Client: The target is a Rib/alpha-like domain-containing protein from Bacilli, possibly just one domain of it: TPNVEDETVDFGGKVDLTDNVTNLGDLPSGTTVTDVTKTPIDTTQPGDYTGTIEVTYPDGSKETIDVPVHVVDNR

The starting binder is this nanobody: QVQLVESGGGLVQAGGSLRLSCAASGFTIDYALVHWYRQAPGKEREWVAAINIIYGSTHYADSVKGRFTISRDNAKNTVYLQMNSLKPEDTAVYYCNVYDQRYGSPSADYWGQGTQVTVSA

Modelled complex:
Amino acid sequence: TPNVEDETVDFGGKVDLTDNVTNLGDLPSGTTVTDVTKTPIDTTQPGDYTGTIEVTYPDGSKETIDVPVHVVDNR
Amino acid sequence: QVQLVESGGGLVQAGGSLRLSCAASGFTIDYALVHWYRQAPGKEREWVAAINIIYGSTHYADSVKGRFTISRDNAKNTVYLQMNSLKPEDTAVYYCNVYDQRYGSPSADYWGQGTQVTVSA
């Protein structure tokens, strides 16, 4: 089971959700993580958002996980 | 490879106008998040304005709100800062700063060399 941490992003910063799986090393070898967020987060609008990642296992099975994203106003 | 070149600065009297350009080469601004910053001598760099090209949303520092307008021309790969009702306190070197927002793109931002704006009383 993937462990996913919240993402905190500076005002106007770039969002990278694929490095938020903290236990990737405990998952089956060959597991990959991709950002499948349908609506890109506008980091010029501070607030709380939801990104989405897709975890693909070596057997081809997939699951999607929502990632809370916090955009801070620290300009 | 990637270059941002600011232009359009100069000397103008208070109340006047200037239009700054930030021309990009080596990447497309179509997916960019673009900031303008300024720095006066002896002061810290100050955020001025931003445009999220994907959404067209614009944001301004309180000190310039209502006087400055950020815009883009994607066909020319260029972002603009229209500066109206200029004041002596707007005197600074103006810089553009760019991130490519696409998944998998480099995480580093890019800066131009700056363009000097001087507003005389």

Where does it sit?

Consultant: Mostly on the target's loops, around Phe11 to Val15, Thr39 to Gln45, and Arg75, plus Asp35 on a strand. The binder's CDR1 covers Phe11 and Gly12, CDR2 faces Asp42 and Thr44, and CDR3 runs past Lys14. Numbering is sequential along each chain, without an antibody scheme. All structures and binding effects here are computed, not measured, and may be mistaken.

Client: Does Asp100Ser give the binder better affinity than it starts with?

Consultant: No, predicted affinity is poorer. Asp100, in CDR3, hydrogen-bonds through its backbone to the target's Lys14, and with serine no reliable pose emerges. Serine has the same backbone, so aspartate may contribute by shaping the loop or offering negative charge near the lysine. The starting sequence remains the working design.

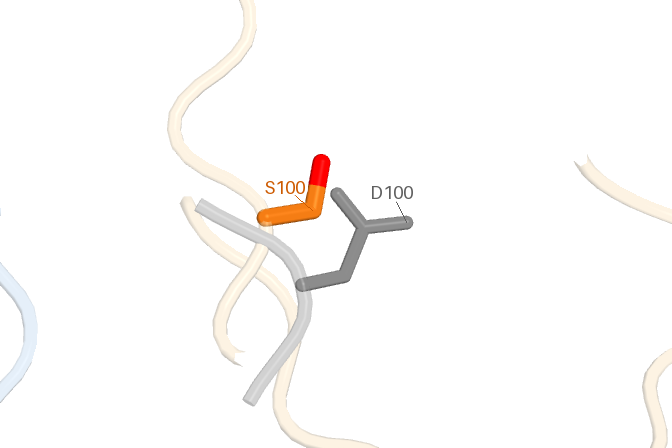
Asp100Ser, with the old side chain gray and the new one orange; target residues, blue in these close-ups, are too distant to appear here. These views use one predicted model apiece and draw its polar contacts as dashes; the description keeps to bonds found in a majority of the models.

Client: Would you expect Thr58Ile, Tyr103Val and Ser107Ile together to help engage the target?

Consultant: Yes, they should help, and this candidate becomes the working design. In CDR3, Ile107 packs against the target's Lys14 and Asp16, where serine only grazed Lys14. Val103 keeps tyrosine's contact with Asp35 but loses Thr18, and the binder's Tyr99 leaves Gly12. Position 58, in CDR2, makes no lasting contact either way. The added packing may matter, but no single mutation can take the credit.

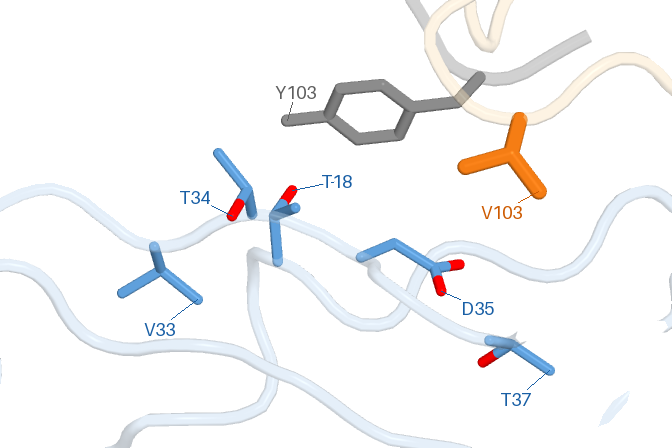
Tyr103Val with the target's Thr18, Asp35 and neighboring residues.

Client: Briefly: Asn52Leu, Ile54Val and Tyr99Gln, and binding?

Consultant: They severely impair predicted binding, and the pose becomes uncertain. Leucine cannot replace the hydrogen bond from Asn52, in CDR2, to the target's Asp42. Glutamine removes the CDR3 ring lying against Gly13 and Lys14, while Ile54 has no steady contact to lose. The blame cannot be divided, and none is kept.

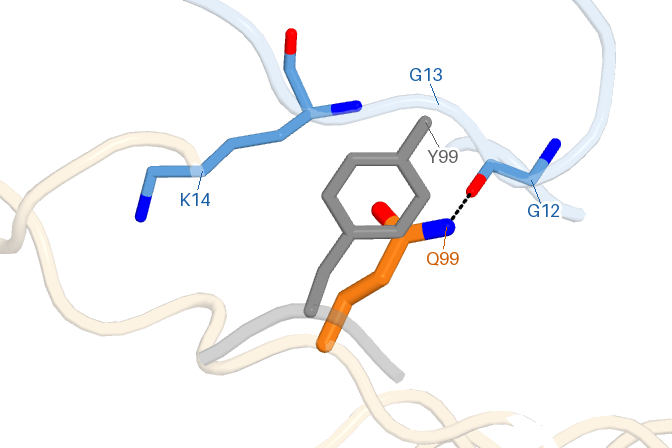
Tyr99Gln beside the target's Gly12, Gly13 and Lys14.

Client: Would Tyr55His be a step backward?

Consultant: Yes, modelled binding worsens, so tyrosine stays. Both residues at this CDR2 position hydrogen-bond to the backbone of the target's Pro40 and pack against Asp42. The contacts therefore don't explain the loss, though the larger ring may fit better.

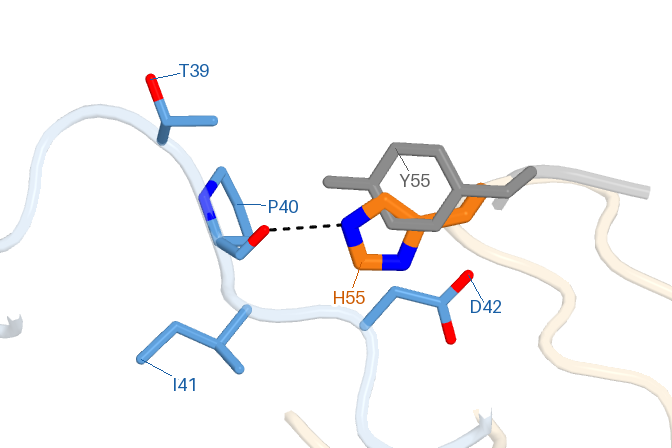
Tyr55His near the target's Pro40 and Asp42.

Client: Do Asn52Gly, Tyr55Arg and Ser57Arg hurt binding?

Consultant: Yes, badly in the prediction, with no dependable pose, so they are dropped. All three original residues touch the target's Asp42, with Asn52 and Ser57 hydrogen-bonding to it. Arginine might seem a natural partner for aspartate, but this spot may need short polar groups placed precisely.

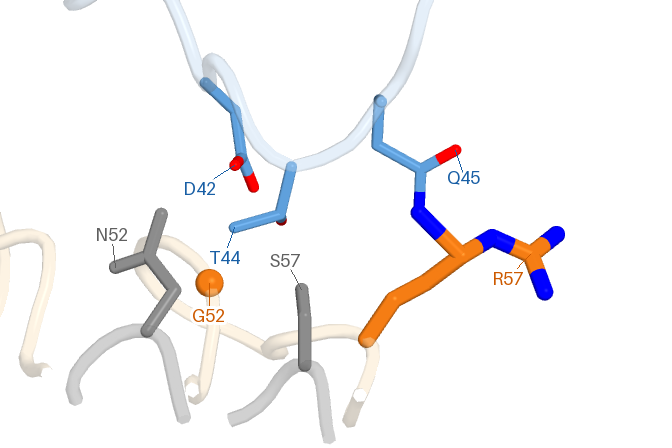
Ser57Arg and Asn52Gly with the target's Asp42, Thr44 and Gln45.

Client: Do Leu33Asp, His35Trp and Ser105Tyr give better affinity than the working design has?

Consultant: No, computed affinity is far poorer, and the candidate is discarded without a clear pose. In CDR1, Leu33 packs on the target's Gly12 and Thr44, while His35 rests against Phe11 and Gly12 and hydrogen-bonds to the Gly12 backbone. Burying a charge and adding bulk there could both be costly. Ser105, in CDR3, also gives up the small side chain that bonds to Lys14.

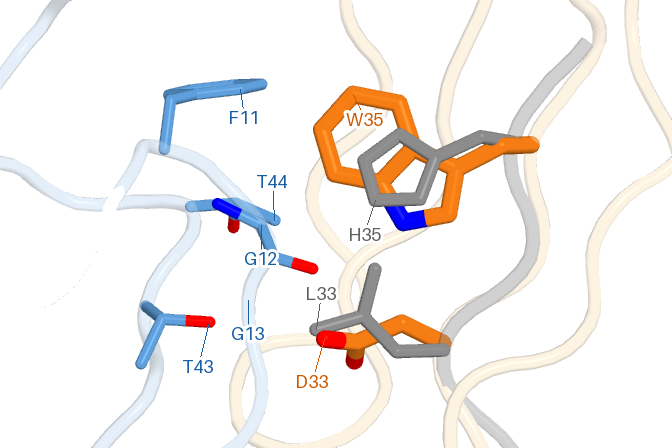
His35Trp and Leu33Asp, laid onto the earlier design's pose, near the target's Phe11, Gly12 and Thr44.

Client: Would you expect His35Asn, His59Leu and Ile107His to help engagement?

Consultant: No, they should hinder it greatly, and the working design stands. The model cannot place this candidate with confidence. His59, in CDR2, packs on the target's Phe11 and Thr44 and hydrogen-bonds to Thr44, which leucine's side chain cannot do. His35's bond to Gly12 and Ile107's packing are also at stake, so the cause is unresolved.

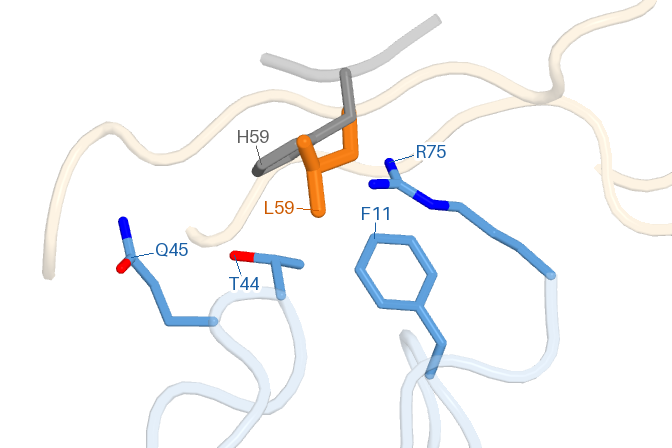
His59Leu among the target's Phe11, Thr44, Gln45 and Arg75.

Client: Briefly: Ser57Gly, Asp100Asn and Ile107Ala?

Consultant: They impair predicted binding and leave the pose in doubt, so none carries forward. They remove the hydroxyl that bonds to the target's Asp42, the charge near Lys14, and most of the side chain resting on Lys14 and Asp16. Any of these losses could contribute.

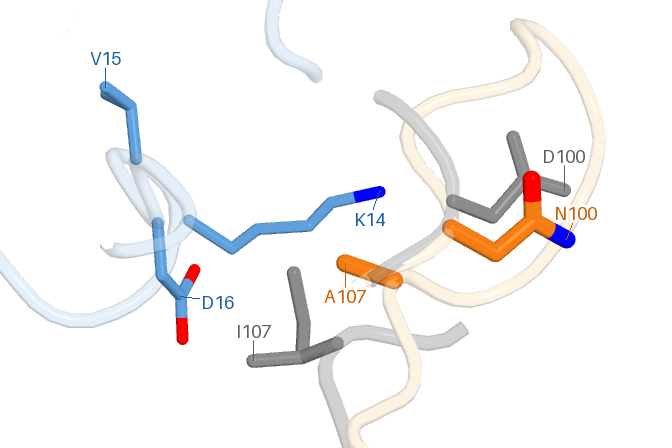
Ile107Ala and Asp100Asn, laid onto the earlier design's pose, beside the target's Lys14, Val15 and Asp16.

Client: Would Tyr55Ile be a step backward?

Consultant: Yes, expected binding worsens, with no convincing pose, and tyrosine stays. Isoleucine's side chain cannot hydrogen-bond to the target's Pro40 backbone. Since histidine keeps that bond and still falls short, the position probably benefits from tyrosine's size and shape as well.

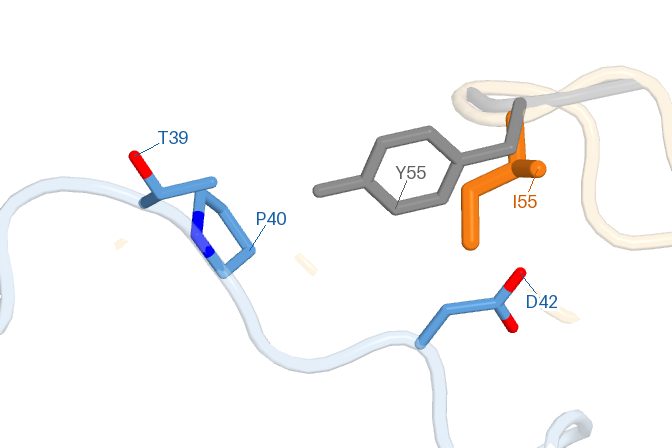
Tyr55Ile, laid onto the earlier design's pose, near the target's Thr39, Pro40 and Asp42.

Client: Does Leu33Ile hurt binding?

Consultant: No, it helps greatly in the prediction, giving a new working design. Isoleucine packs against the same target residues, Gly12 and Thr44. Meanwhile the binder's Ser105 loses its side-chain bond to Lys14, and Ile107 loses its packing on Lys14 and Asp16. The contacts don't account for the gain; perhaps branching closer to the backbone makes a snugger fit.

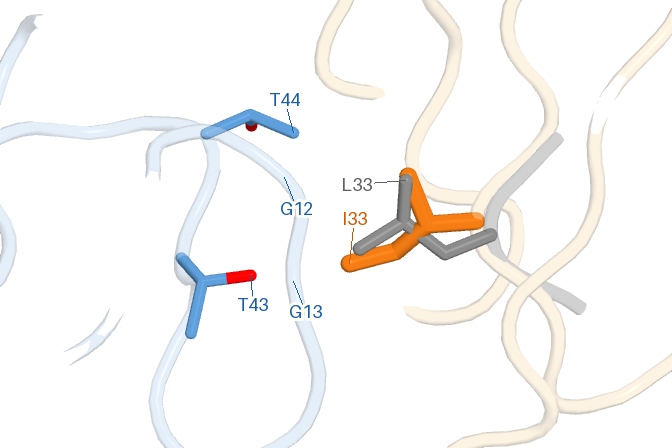
Leu33Ile with the target's Gly12, Gly13, Thr43 and Thr44.

Client: Does Ser105Trp give better affinity than this working design?

Consultant: No, modelled affinity is poorer, so serine stays. Its backbone hydrogen-bonds to the target's Lys14, whereas tryptophan only brushes that residue. The binder's Ile107 regains contact with Asp16, apparently without compensating. A bulky ring may shift the loop away from the lysine.

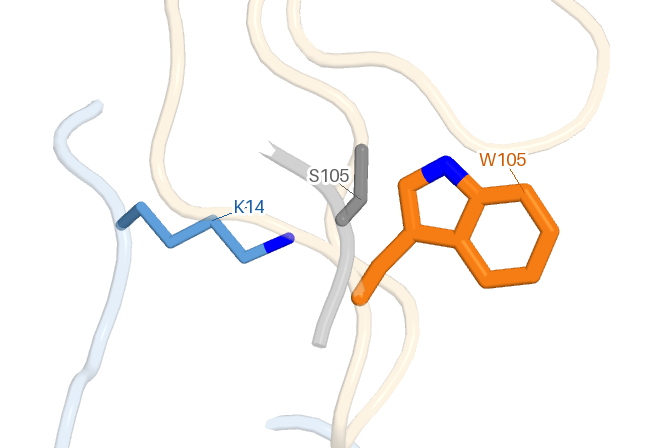
Ser105Trp beside the target's Lys14.

Client: Would you expect Tyr99Gly to help engagement?

Consultant: No, it should hinder it severely, and it is not kept. Tyrosine packs against the target's Gly13 and Lys14, while glycine holds no steady contact. Glycine also frees the backbone, so the cost could come from a looser CDR3 as well as lost packing.

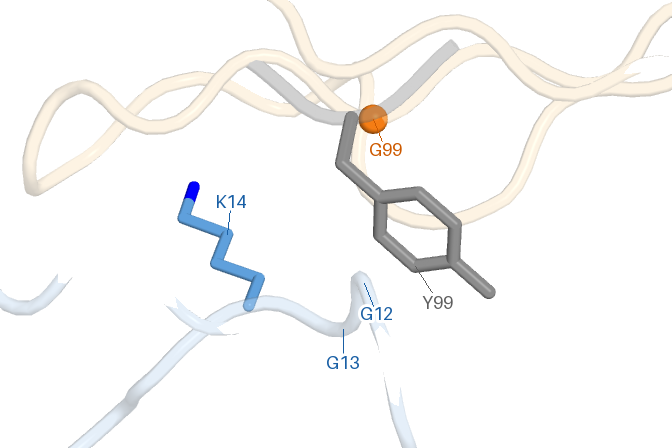
Tyr99Gly near the target's Gly12, Gly13 and Lys14.

Client: Briefly: Tyr99Ser and binding?

Consultant: Essentially no predicted effect, and the working design keeps tyrosine. Serine only skims the target's Gly12, Gly13 and Lys14, but the binder's Gln101 gains a hydrogen bond to the Gly13 backbone. The ring thus looks dispensable, which suggests glycine's problem is flexibility or having no side chain at all.

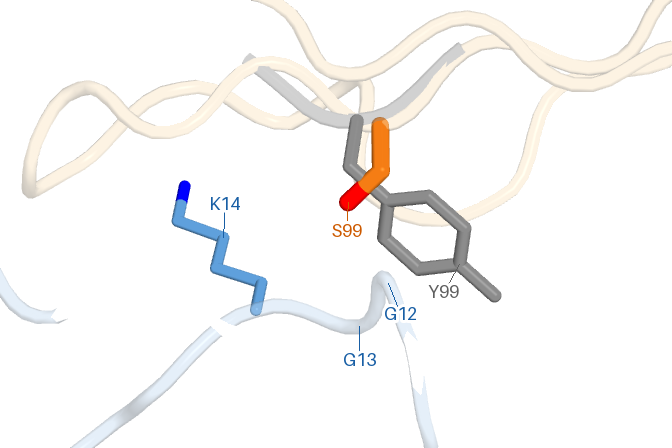
Tyr99Ser near the target's Gly12, Gly13 and Lys14.

Client: Would Ile54Leu be a step backward?

Consultant: No, it is a predicted step forward and joins the working design. Neither residue at this CDR2 position touches the target consistently. The Gln101 bond to the target's Gly13 backbone appears here too, over in CDR3, so any benefit is probably indirect.

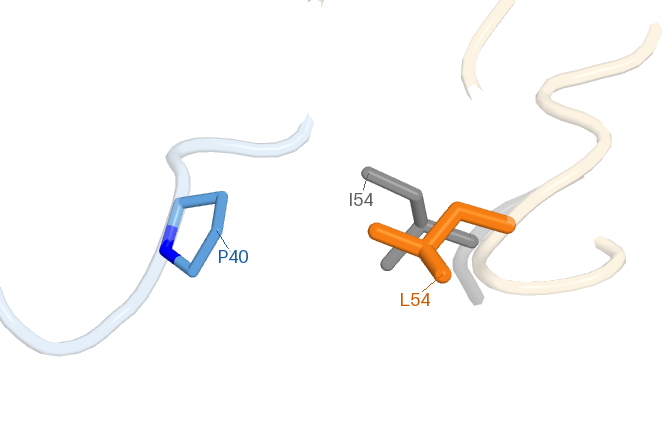
Ile54Leu with the target's Pro40.

Client: Does Ser57Thr hurt binding?

Consultant: No, computed binding is essentially unchanged, and serine stays. Threonine preserves the hydroxyl and its bond to the target's Asp42. Its extra methyl group comes with packing against Gln45, but no evident advantage.

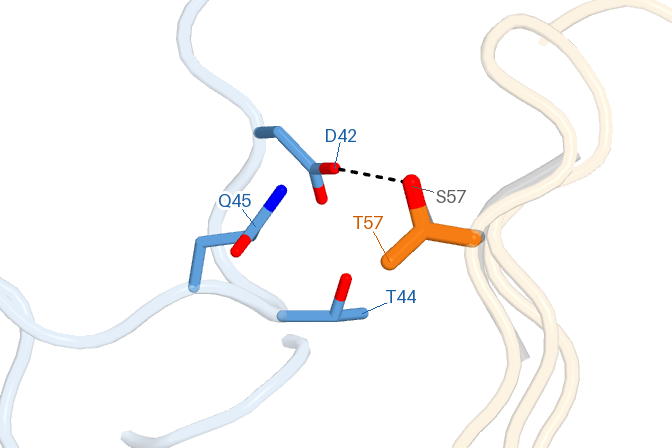
Ser57Thr with the target's Asp42, Thr44 and Gln45.

Client: Do Ser57Thr, Tyr99Ser and Asp100Val together give better affinity than the working design?

Consultant: No, predicted affinity is far poorer, so they are set aside. Thr57 still bonds to the target's Asp42 and touches Gln45, and Ser99 trades tyrosine's packing for a bond to the Gly12 backbone. Val100 loses the backbone bond to Lys14 and hardly reaches it. With the other two each about neutral alone, Asp100Val is the likeliest cause, though the combination could matter.

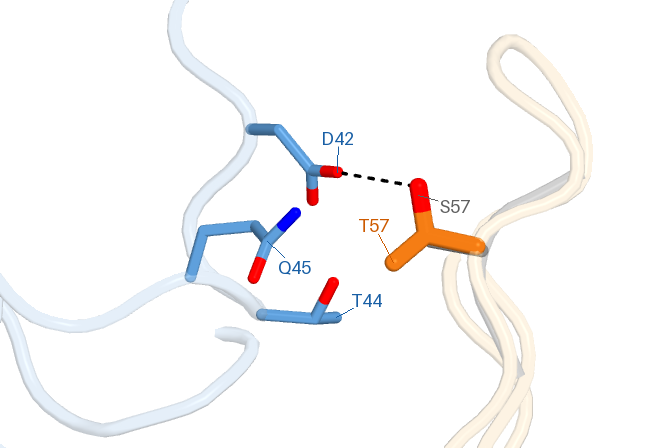
Ser57Thr within this triple mutant, beside the target's Asp42, Thr44 and Gln45.

Client: Would you expect His35Trp, Ser57Tyr and Tyr99Ser to help engagement?

Consultant: No, they should hinder it greatly, and no trustworthy pose remains. Large rings replace His35 at the target's Phe11 and Gly12, and Ser57 at Asp42. Since Tyr99Ser is tolerated alone, crowding at one or both of those spots seems plausible. The working design stands.

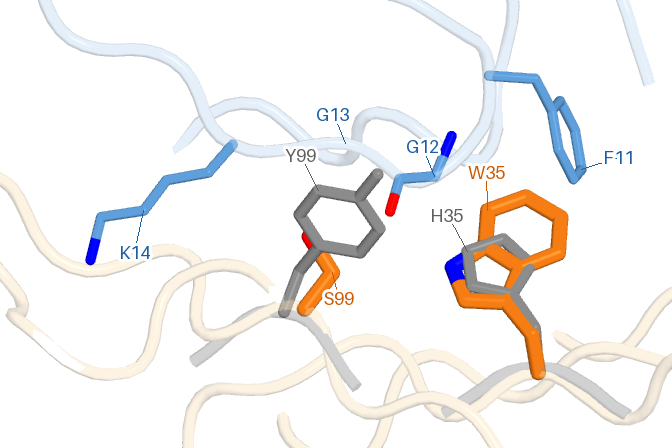
His35Trp and Tyr99Ser, laid onto the earlier design's pose, near the target's Phe11 to Lys14.

Client: Which design is best overall?

Consultant: The one carrying Leu33Ile, Ile54Leu, Thr58Ile, Tyr103Val and Ser107Ile. It is predicted to bind far better than the start, with a confidently modelled interface: QVQLVESGGGLVQAGGSLRLSCAASGFTIDYAIVHWYRQAPGKEREWVAAINILYGSIHYADSVKGRFTISRDNAKNTVYLQMNSLKPEDTAVYYCNVYDQRVGSPIADYWGQGTQVTVSA

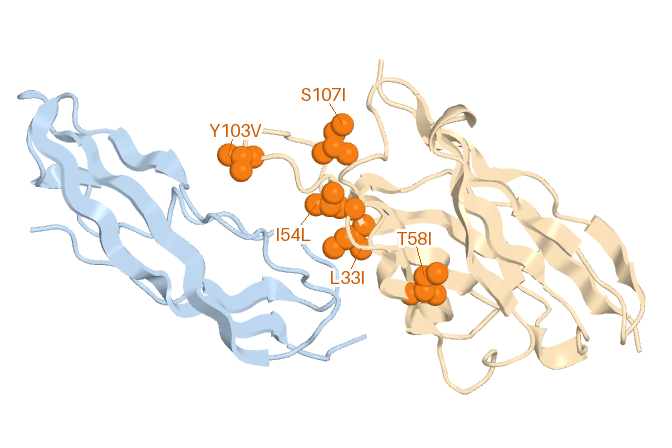
The final complex, with the target pale blue, the binder pale orange and the side chains that differ from the start as orange spheres.

Client: What does this target want from a binder?

Consultant: Around the target's Phe11, Gly12 and Thr44, the predictions favor close packing from the binder's Ile33, with His35 and His59 supplying both rings and hydrogen bonds. Framework Trp47 also rests on Phe11 and Arg75 throughout, though no mutation probes it. At the target's Pro40 and Asp42, they favor Tyr55 and short polar partners: Asn52, and serine or threonine at 57. Leucine is preferred at nearby 54.

Along the target's Gly13 and Lys14, the binder's Gln101 bonds to the glycine's backbone, while the backbones of Asp100, Arg102 and Ser105 hold the lysine. The predictions favor keeping aspartate at 100, a small residue at 105, and tyrosine or serine at 99.

They argue against glycine at 99, tryptophan at 105, and histidine or isoleucine at 55. Charge at 33, bulk at 35 or 57, and replacing Asn52 or His59 also look risky, although that evidence comes only from combined mutations.